Side-chain recognition between a minibinder and a DUF2262 domain-containing protein

The starting design was a 77-residue minibinder directed at a DUF2262 domain-containing protein from an Armatimonadota bacterium.

Target: MRETRITDPVIGELKWEGDRWTGELRLSPRRKTEINISVPDDSEEVPDAARERFAWIMANEKRLRLAVAERMRGDVWSDDPEDTSLSAEQFAERIVAENIDLLAEPKSSEEGAIDFSMWYDDDMLFGGHVLISDFTKDGELLKVEVHG

Starting design: MRLVRQEGNRLVFEVVVEFEGRRYTVFVHVVQDPEGKLWVLGTFDEDGRPVESKALIRAVVKHAYDRGVHFPALRPR

Here is the predicted structure of the unmutated complex.
């Protein structure tokens, strides 16, 4: 049986879950962020594309979170004026990345080709659910959906 | 996870997840729209009580998502 844990030179500590690599990051002092890395069929190697995408996401995470905030701040599920009047920047400071899904290859959708997804804890703005946010390879936001 | 009840467009999925070293069995109640999309009405434990742990619900959502099953939330009224 192969070893189930590695230290990736770019991404850090990863565990093989039988069909993907998983790890933990600290992007915010408020919570850990999980990362899930899909691999091509018949491979257990961390793809170089995943390392490149990871580095790019780390350098751009605030911009990605602001895009989600711009899209969603008008649609909060709260009647509290403090929640309904958030600026995009204030909204972005409320939500926290809890998971990053890196796909082995782009996934087609009606909105475009999904390259990766960012899952954001909603800080109760949407009933205590998660905002699953799909992005293109270039970091364009395709869709945000509330799950839970 | 498995479909354990269906009454018209209302379905119940049994989901078993390991979370913080412990096994949980929960029941996700959904309504299916005409296009086949599922919308979550609520998530309940084995005693029929609503699950109050956000972290457990997230593990359930992730478990389903990884298997191609999406659990979009309904806005409460």
């Amino acid at each position: 049986m192969r070893e189930t844990r590695i230290t990736d030179p770019v991404i850090g500590e990863l565990k093989w879950e039988g069909d993907r690599w998983t790890g933990e990051l600290r992007l915010s002092p408020r919570r850990k962020t999980e990362i899930n890395i899909s691999v091509p069929d018949d491979s257990e190697e961390v793809p170089d594309a995943a390392r490149e995408r990871f580095a790019w996401i780390m350098a751009n995470e605030k911009r990605l979170r602001l895009a989600v905030a711009e899209r969603m701040r008008g649609d909060v599920w709260s009647d509290d004026p403090e929640d309904t009047s958030l600026s995009a920047e204030q909204f972005a400071e409320r939500i926290v990345a809890e998971n990053i899904d890196l796909l082995a290859e782009p996934k087609s959708s009606e909105e475009g080709a999904i390259d990766f997804s960012m899952w954001y804890d909603d800080d109760m703005l949407f009933g205590g659910h998660v905002l699953i946010s799909d992005f293109t390879k270039d970091g364009e936001l395709l869709k945000v959906e509330v799950h839970g | 996870m498995r479909l354990v009840r269906q009454e018209g467009n209302r379905l119940v999925f049994e989901v078993v997840v390991e979370f913080e070293g412990r096994r949980y069995t929960v029941f996700v109640h959904v309504v299916q729209d005409p296009e086949g999309k599922l919308w979550v009405l609520g998530t309940f434990d084995e005693d029929g009580r609503p699950v109050e742990s956000k972290a457990l619900i997230r593990a359930v959502v992730k478990h389903a998502y990884d298997r191609g099953v999406h659990f979009p939330a309904l806005r409460p009224r």

The binder's helix 1 lay across the target's sheet, with Val61 and Tyr65 against target Trp119 and His147, and Lys54, Arg58 and Lys62 paired with acidic side chains. The following loop formed backbone hydrogen bonds from Phe71 to target Gly148 and from Ala73 to target Val146. All structures and binding effects were computed, not measured. Each mutant of the binder was compared with the parent, the best design up to that point.

1. Tyr65→Met + Phe71→Thr merited a look, because it severely impaired predicted binding. Tyr65 had covered target Trp119, Ile132 and His147, while Phe71 had bonded through its backbone. The mutant could not be placed reliably, and the cost of removing either ring alone remained unknown.

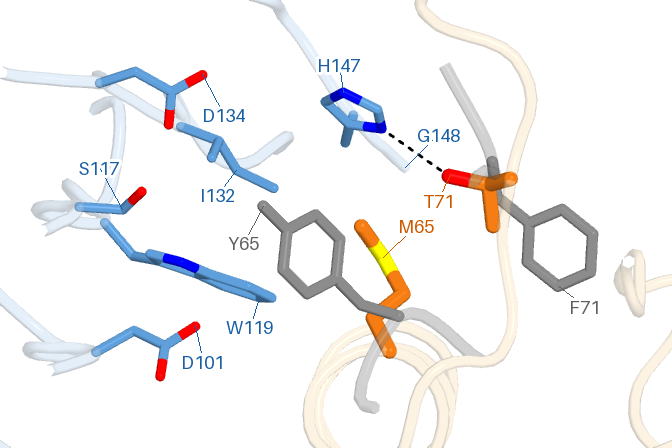
Tyr65→Met + Phe71→Thr near target Trp119, Ile132, His147 and Gly148, with old side chains gray, new ones orange and target residues blue. Each close-up shows one of several predicted models, with close polar atoms joined by dashes; the discussion ignores those that don't recur across predictions.

2. In essence, Tyr65→Phe + Arg75→Ile pushed predicted binding sharply downward. Phe65 kept target Trp119 and Ile132 but lost His147. Ile75 still touched target Trp77, without arginine's hydrogen bond to the Val76 backbone. Both mutations removed polar groups, and either loss could have mattered.

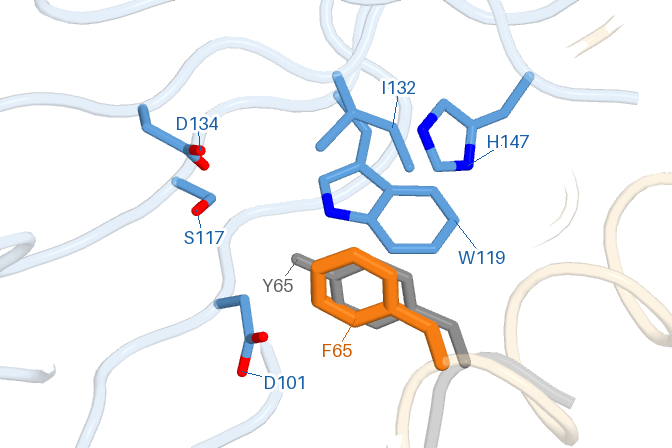
Tyr65→Phe beside target Trp119, Ile132 and His147.

3. For Arg58→Gln + Ala73→Gln, the computed verdict was strongly destabilizing for binding. No dependable pose emerged. Neutral glutamine could not reproduce Arg58's salt bridges to target Glu98 and Asp121, and may have been too large for Ala73's place among target Trp77, His129 and Val146.

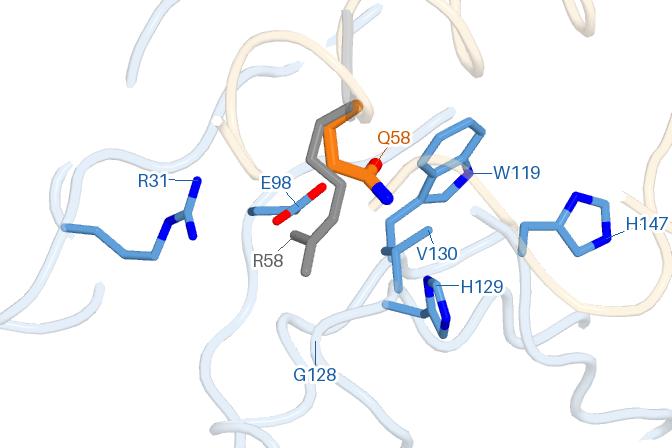
Arg58→Gln, laid onto the parent's pose, near target Glu98, Gly128, His129 and Val130.

4. For the Tyr65→Ser + Phe71→Ser mutant, predicted binding deteriorated greatly. Its placement was uncertain. A small polar serine presumably could not cover target Trp119, Ile132 and His147 as Tyr65 had, although the accompanying loss of Phe71 clouded that reading.

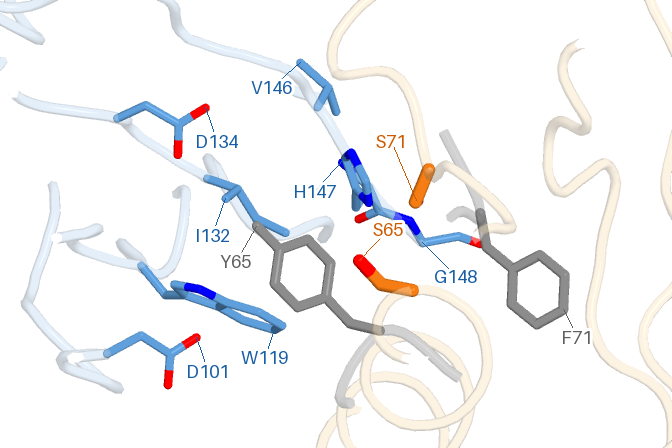
Tyr65→Ser + Phe71→Ser, laid onto the parent's pose, near target Trp119, Ile132, His147 and Gly148.

5. When Val61→Ser + Lys62→Val was made, modelled binding went far down. Ser61 lost target His147 and only grazed Trp119 and Gly148. Val62 still met target Trp119 but forfeited lysine's salt bridges to Glu34 and Asp101. Nonpolar contact and charge pairing were thus given up together, and a new hydrogen bond from Tyr65 to target Asp134 evidently did not compensate.

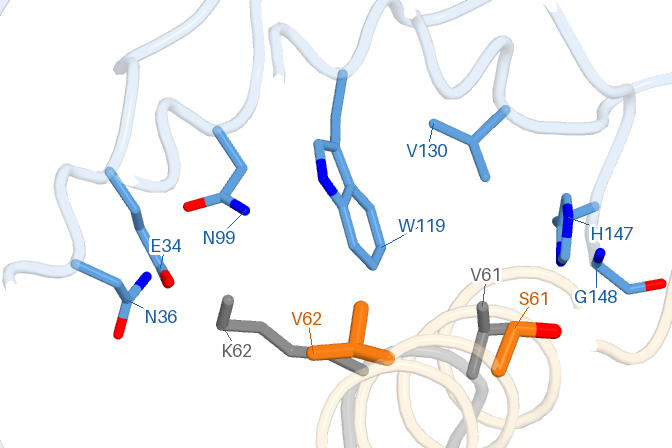
Val61→Ser + Lys62→Val near target Glu34, Trp119, His147 and Gly148.

6. Predicted binding strength for Arg75→Glu seemed level with the parent's. Glutamate stayed against target Trp77 but lost the hydrogen bond to the Val76 backbone. That bond and the positive charge appeared dispensable, casting suspicion on Tyr65→Phe in mutant 2.

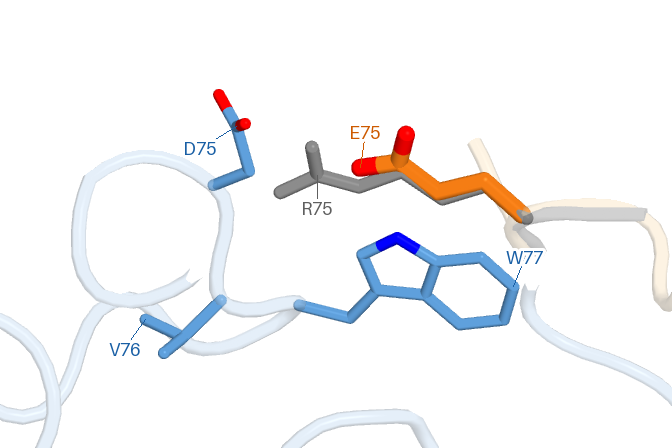
Arg75→Glu beside target Asp75, Val76 and Trp77.

7. Phe71→Tyr deserved attention, because it impaired predicted binding. Tyr71 kept the backbone bond to target Gly148 and added a hydrogen bond involving His147. However, binder Tyr65 and His70 lost contact with that histidine, and Lys37 lost its salt bridge to target Glu145. The added hydroxyl may have unsettled neighbouring contacts.

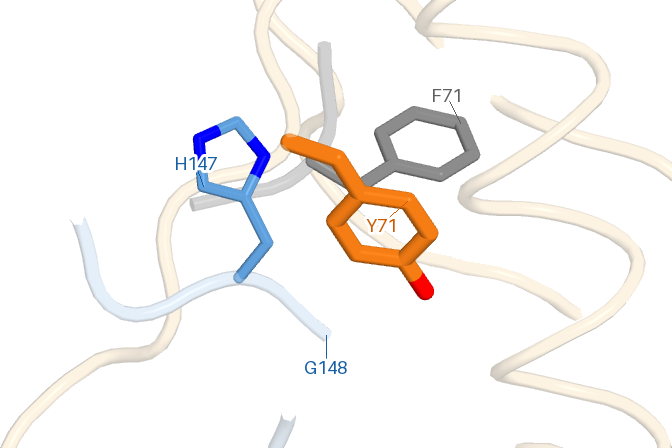
Phe71→Tyr beside target His147 and Gly148.

8. Put simply, Lys54→Arg + Arg58→Lys pushed predicted binding upward, and this mutant became the parent. Arg54 stayed against target Gly128 and reached Met124, though without Lys54's salt bridge to Asp121 in this model. Lys58 retained the bridges to target Glu98 and Asp121 but gave up Val130 and the bonds to the Gly128 and His129 backbone. Binder Lys62 gained a hydrogen bond to target Asn36. Arginine's longer reach at 54 may have helped, but neither mutation was tested alone.

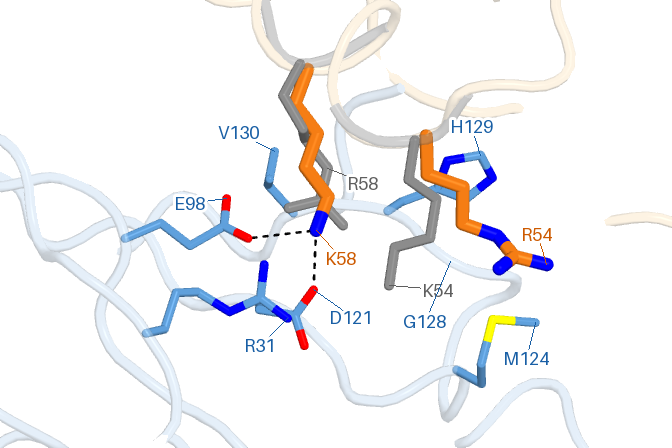
Lys54→Arg + Arg58→Lys near target Glu98, Asp121, Met124 and Gly128.

9. The computed verdict on Lys58→Arg + Phe71→Ile was neutral for binding. Arg58 recovered its bonds to the target's Gly128 and His129 backbone. Ile71 exchanged the bond to target Gly148 for one involving His147, and binder Lys37 lost its bridge to target Glu145. Gains and losses may have cancelled, but a ring at 71 was apparently not essential.

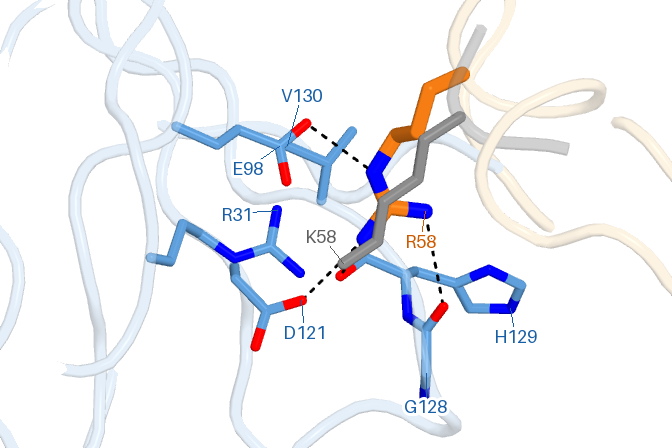
Lys58→Arg near target Glu98, Asp121, Gly128 and His129.

10. For the Arg54→Leu + Phe71→Arg mutant, binding was expected to deteriorate severely. No reliable pose was found. The parent's contacts from Arg54 to target Met124 and Gly128, and from Phe71 to Gly148, therefore had no clear counterparts. Removing a charge at 54, introducing one at 71, or both could have been responsible.

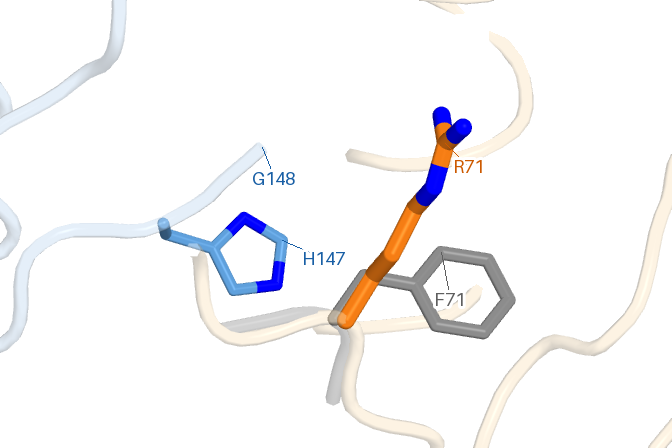
Phe71→Arg beside target His147 and Gly148.

11. With Lys37→Met in the binder, predicted binding went down. Lysine had formed a salt bridge with target Glu145, which uncharged methionine merely brushed, and binder Lys62 lost its bond to target Asn36. A positive charge near Glu145 seemed useful, although mutant 9 had tolerated losing the bridge itself.

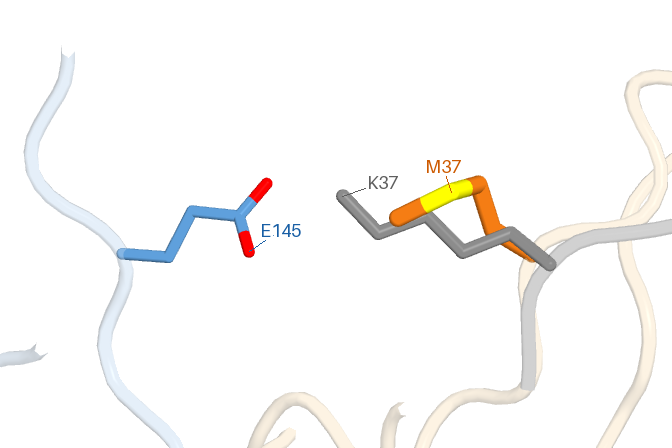
Lys37→Met beside target Glu145.

12. Predicted binding strength for Pro72→Leu seemed higher than the parent's, and the mutation was carried forward. In the parent, proline had touched target His147, whereas leucine spanned both His147 and Glu145. The longer nonpolar side chain probably covered this strand more fully. An unfavourable approach of binder Asp66 to target Asp101 also disappeared.

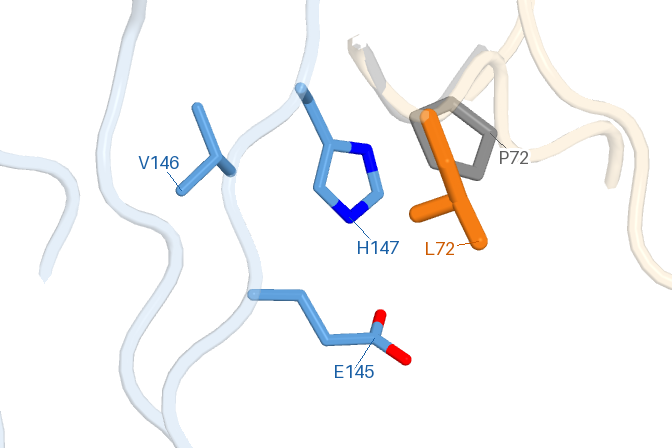
Pro72→Leu beside target Glu145, Val146 and His147.

13. Gln6→Glu + Gln32→Glu was of interest, because it did not move predicted binding. These positions, on binder strands 1 and 3, made no lasting contact with the target before or after, so the new charges were probably too remote to matter.

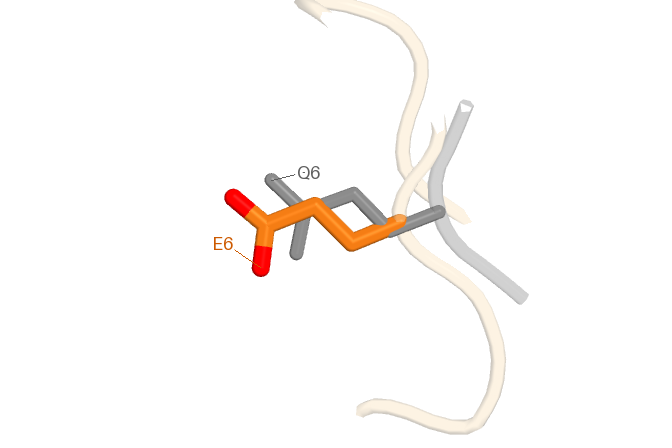
Gln6→Glu, with no target residue close enough to draw.

14. On balance, Leu74→Arg pushed predicted binding in neither direction. Both side chains only skimmed target Trp77, suggesting that this loop position was peripheral enough to accept a charge.

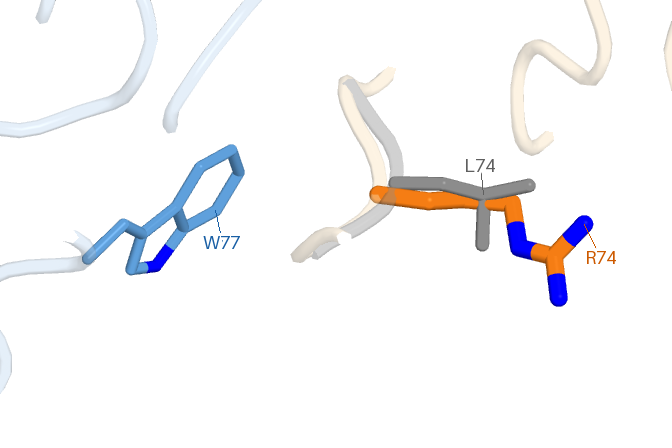
Leu74→Arg near target Trp77.

15. For Lys37→Arg + Leu74→Ile, the computed verdict was neutral. Lys37 only grazed target Glu145 in this parent, and Arg37 kept the positive charge without any persistent contact. Ile74, like leucine, remained at the fringe of target Trp77.

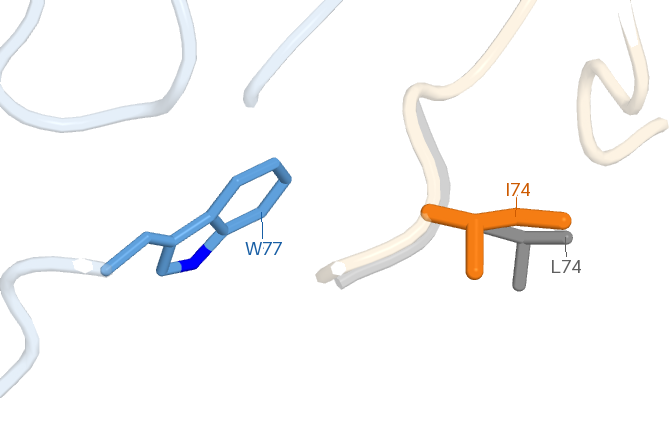
Leu74→Ile near target Trp77.

16. For the Thr43→Tyr mutant, predicted binding persisted essentially unchanged. Tyrosine reached target Gly148 and hydrogen-bonded to its backbone, which threonine had not done. Binder Val40 meanwhile lost Gly148, and Val61 lost target His147, so the new contact may simply have replaced older ones.

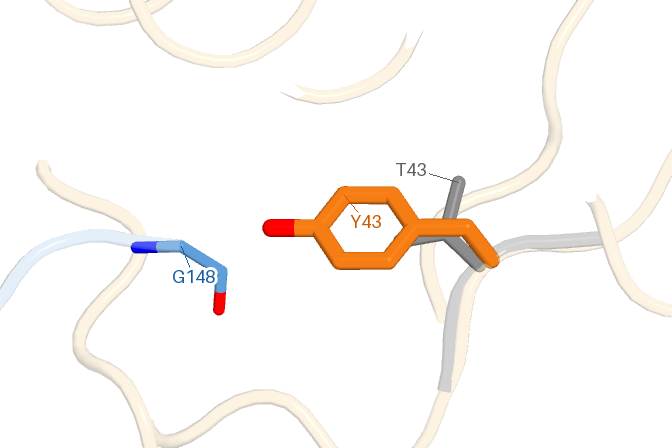
Thr43→Tyr beside target Gly148.

17. When Phe27→Tyr was made, modelled binding stayed put. Neither ring engaged the target consistently from binder strand 3, leaving the added hydroxyl without a target partner.

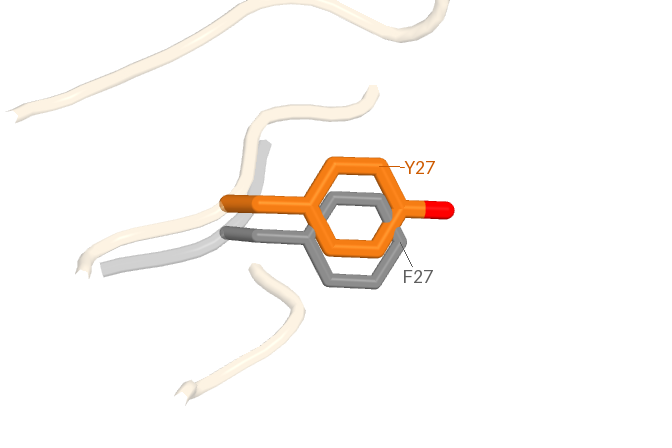
Phe27→Tyr, with no target residue close enough to draw.

18. Predicted binding strength for Lys58→Arg + Leu74→Arg seemed level with the parent's. Arg58 kept the bridges to target Glu98 and Asp121 and regained the bonds to the Gly128 and His129 backbone, while Arg74 stayed marginal. Since Leu74→Arg alone had been neutral, either basic residue appeared to serve at 58, indirectly favouring Arg54 as the source of mutant 8's gain.

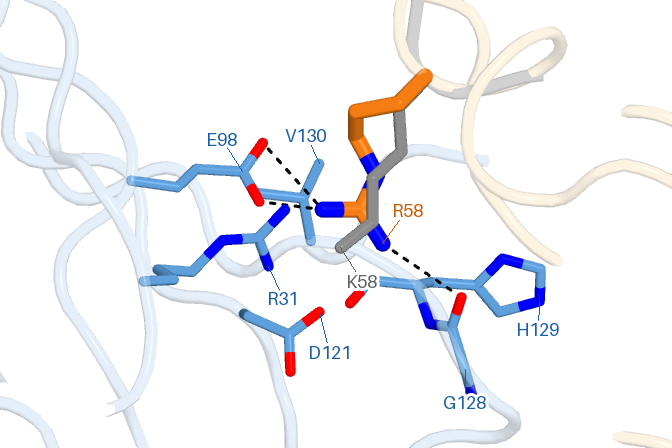
Lys58→Arg near target Glu98, Asp121, Gly128 and His129.

The best design overall was mutant 12, carrying Lys54→Arg + Arg58→Lys + Pro72→Leu. It was predicted to bind better than the start, through a confidently modelled interface in which Arg54 also formed a salt bridge with target Asp121.

Final design: MRLVRQEGNRLVFEVVVEFEGRRYTVFVHVVQDPEGKLWVLGTFDEDGRPVESRALIKAVVKHAYDRGVHFLALRPR

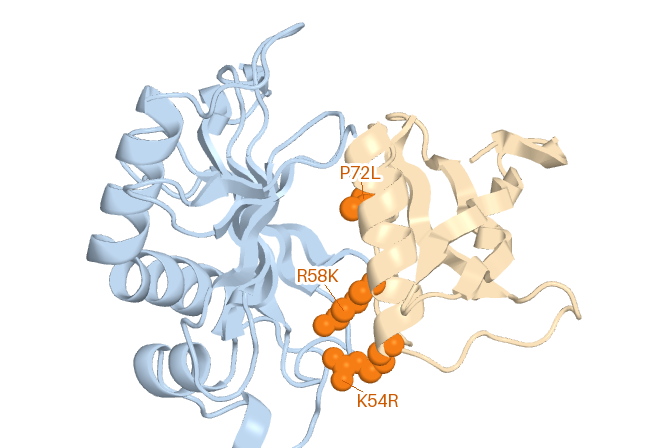
The final complex, with the target pale blue, the binder pale orange and the side chains that differ from the start shown as orange spheres.

The predictions favoured a binder that combined charge pairing with close nonpolar contact. Arginine at 54 and lysine or arginine at 58 suited the region around target Glu98, Asp121 and Met124. Val61, Lys62 and Tyr65 were best retained over target Trp119, Ile132 and His147, though the evidence came from paired mutations. In the loop, the predictions favoured leucine at 72 against target Glu145 and His147, phenylalanine or possibly isoleucine at 71, and probably a small residue at 73, whose backbone bonded to target Val146. A basic residue was preferred at 37.

Binder positions 6, 27, 32, 43, 74 and 75 tolerated the changes tried, without benefit. The predictions argued against tyrosine at 71, methionine at 37, and combinations that replaced Tyr65 or removed positive charge from 54, 58 or 62. Added hydrogen bonds did not by themselves improve predicted binding, particularly where established contacts were lost alongside them.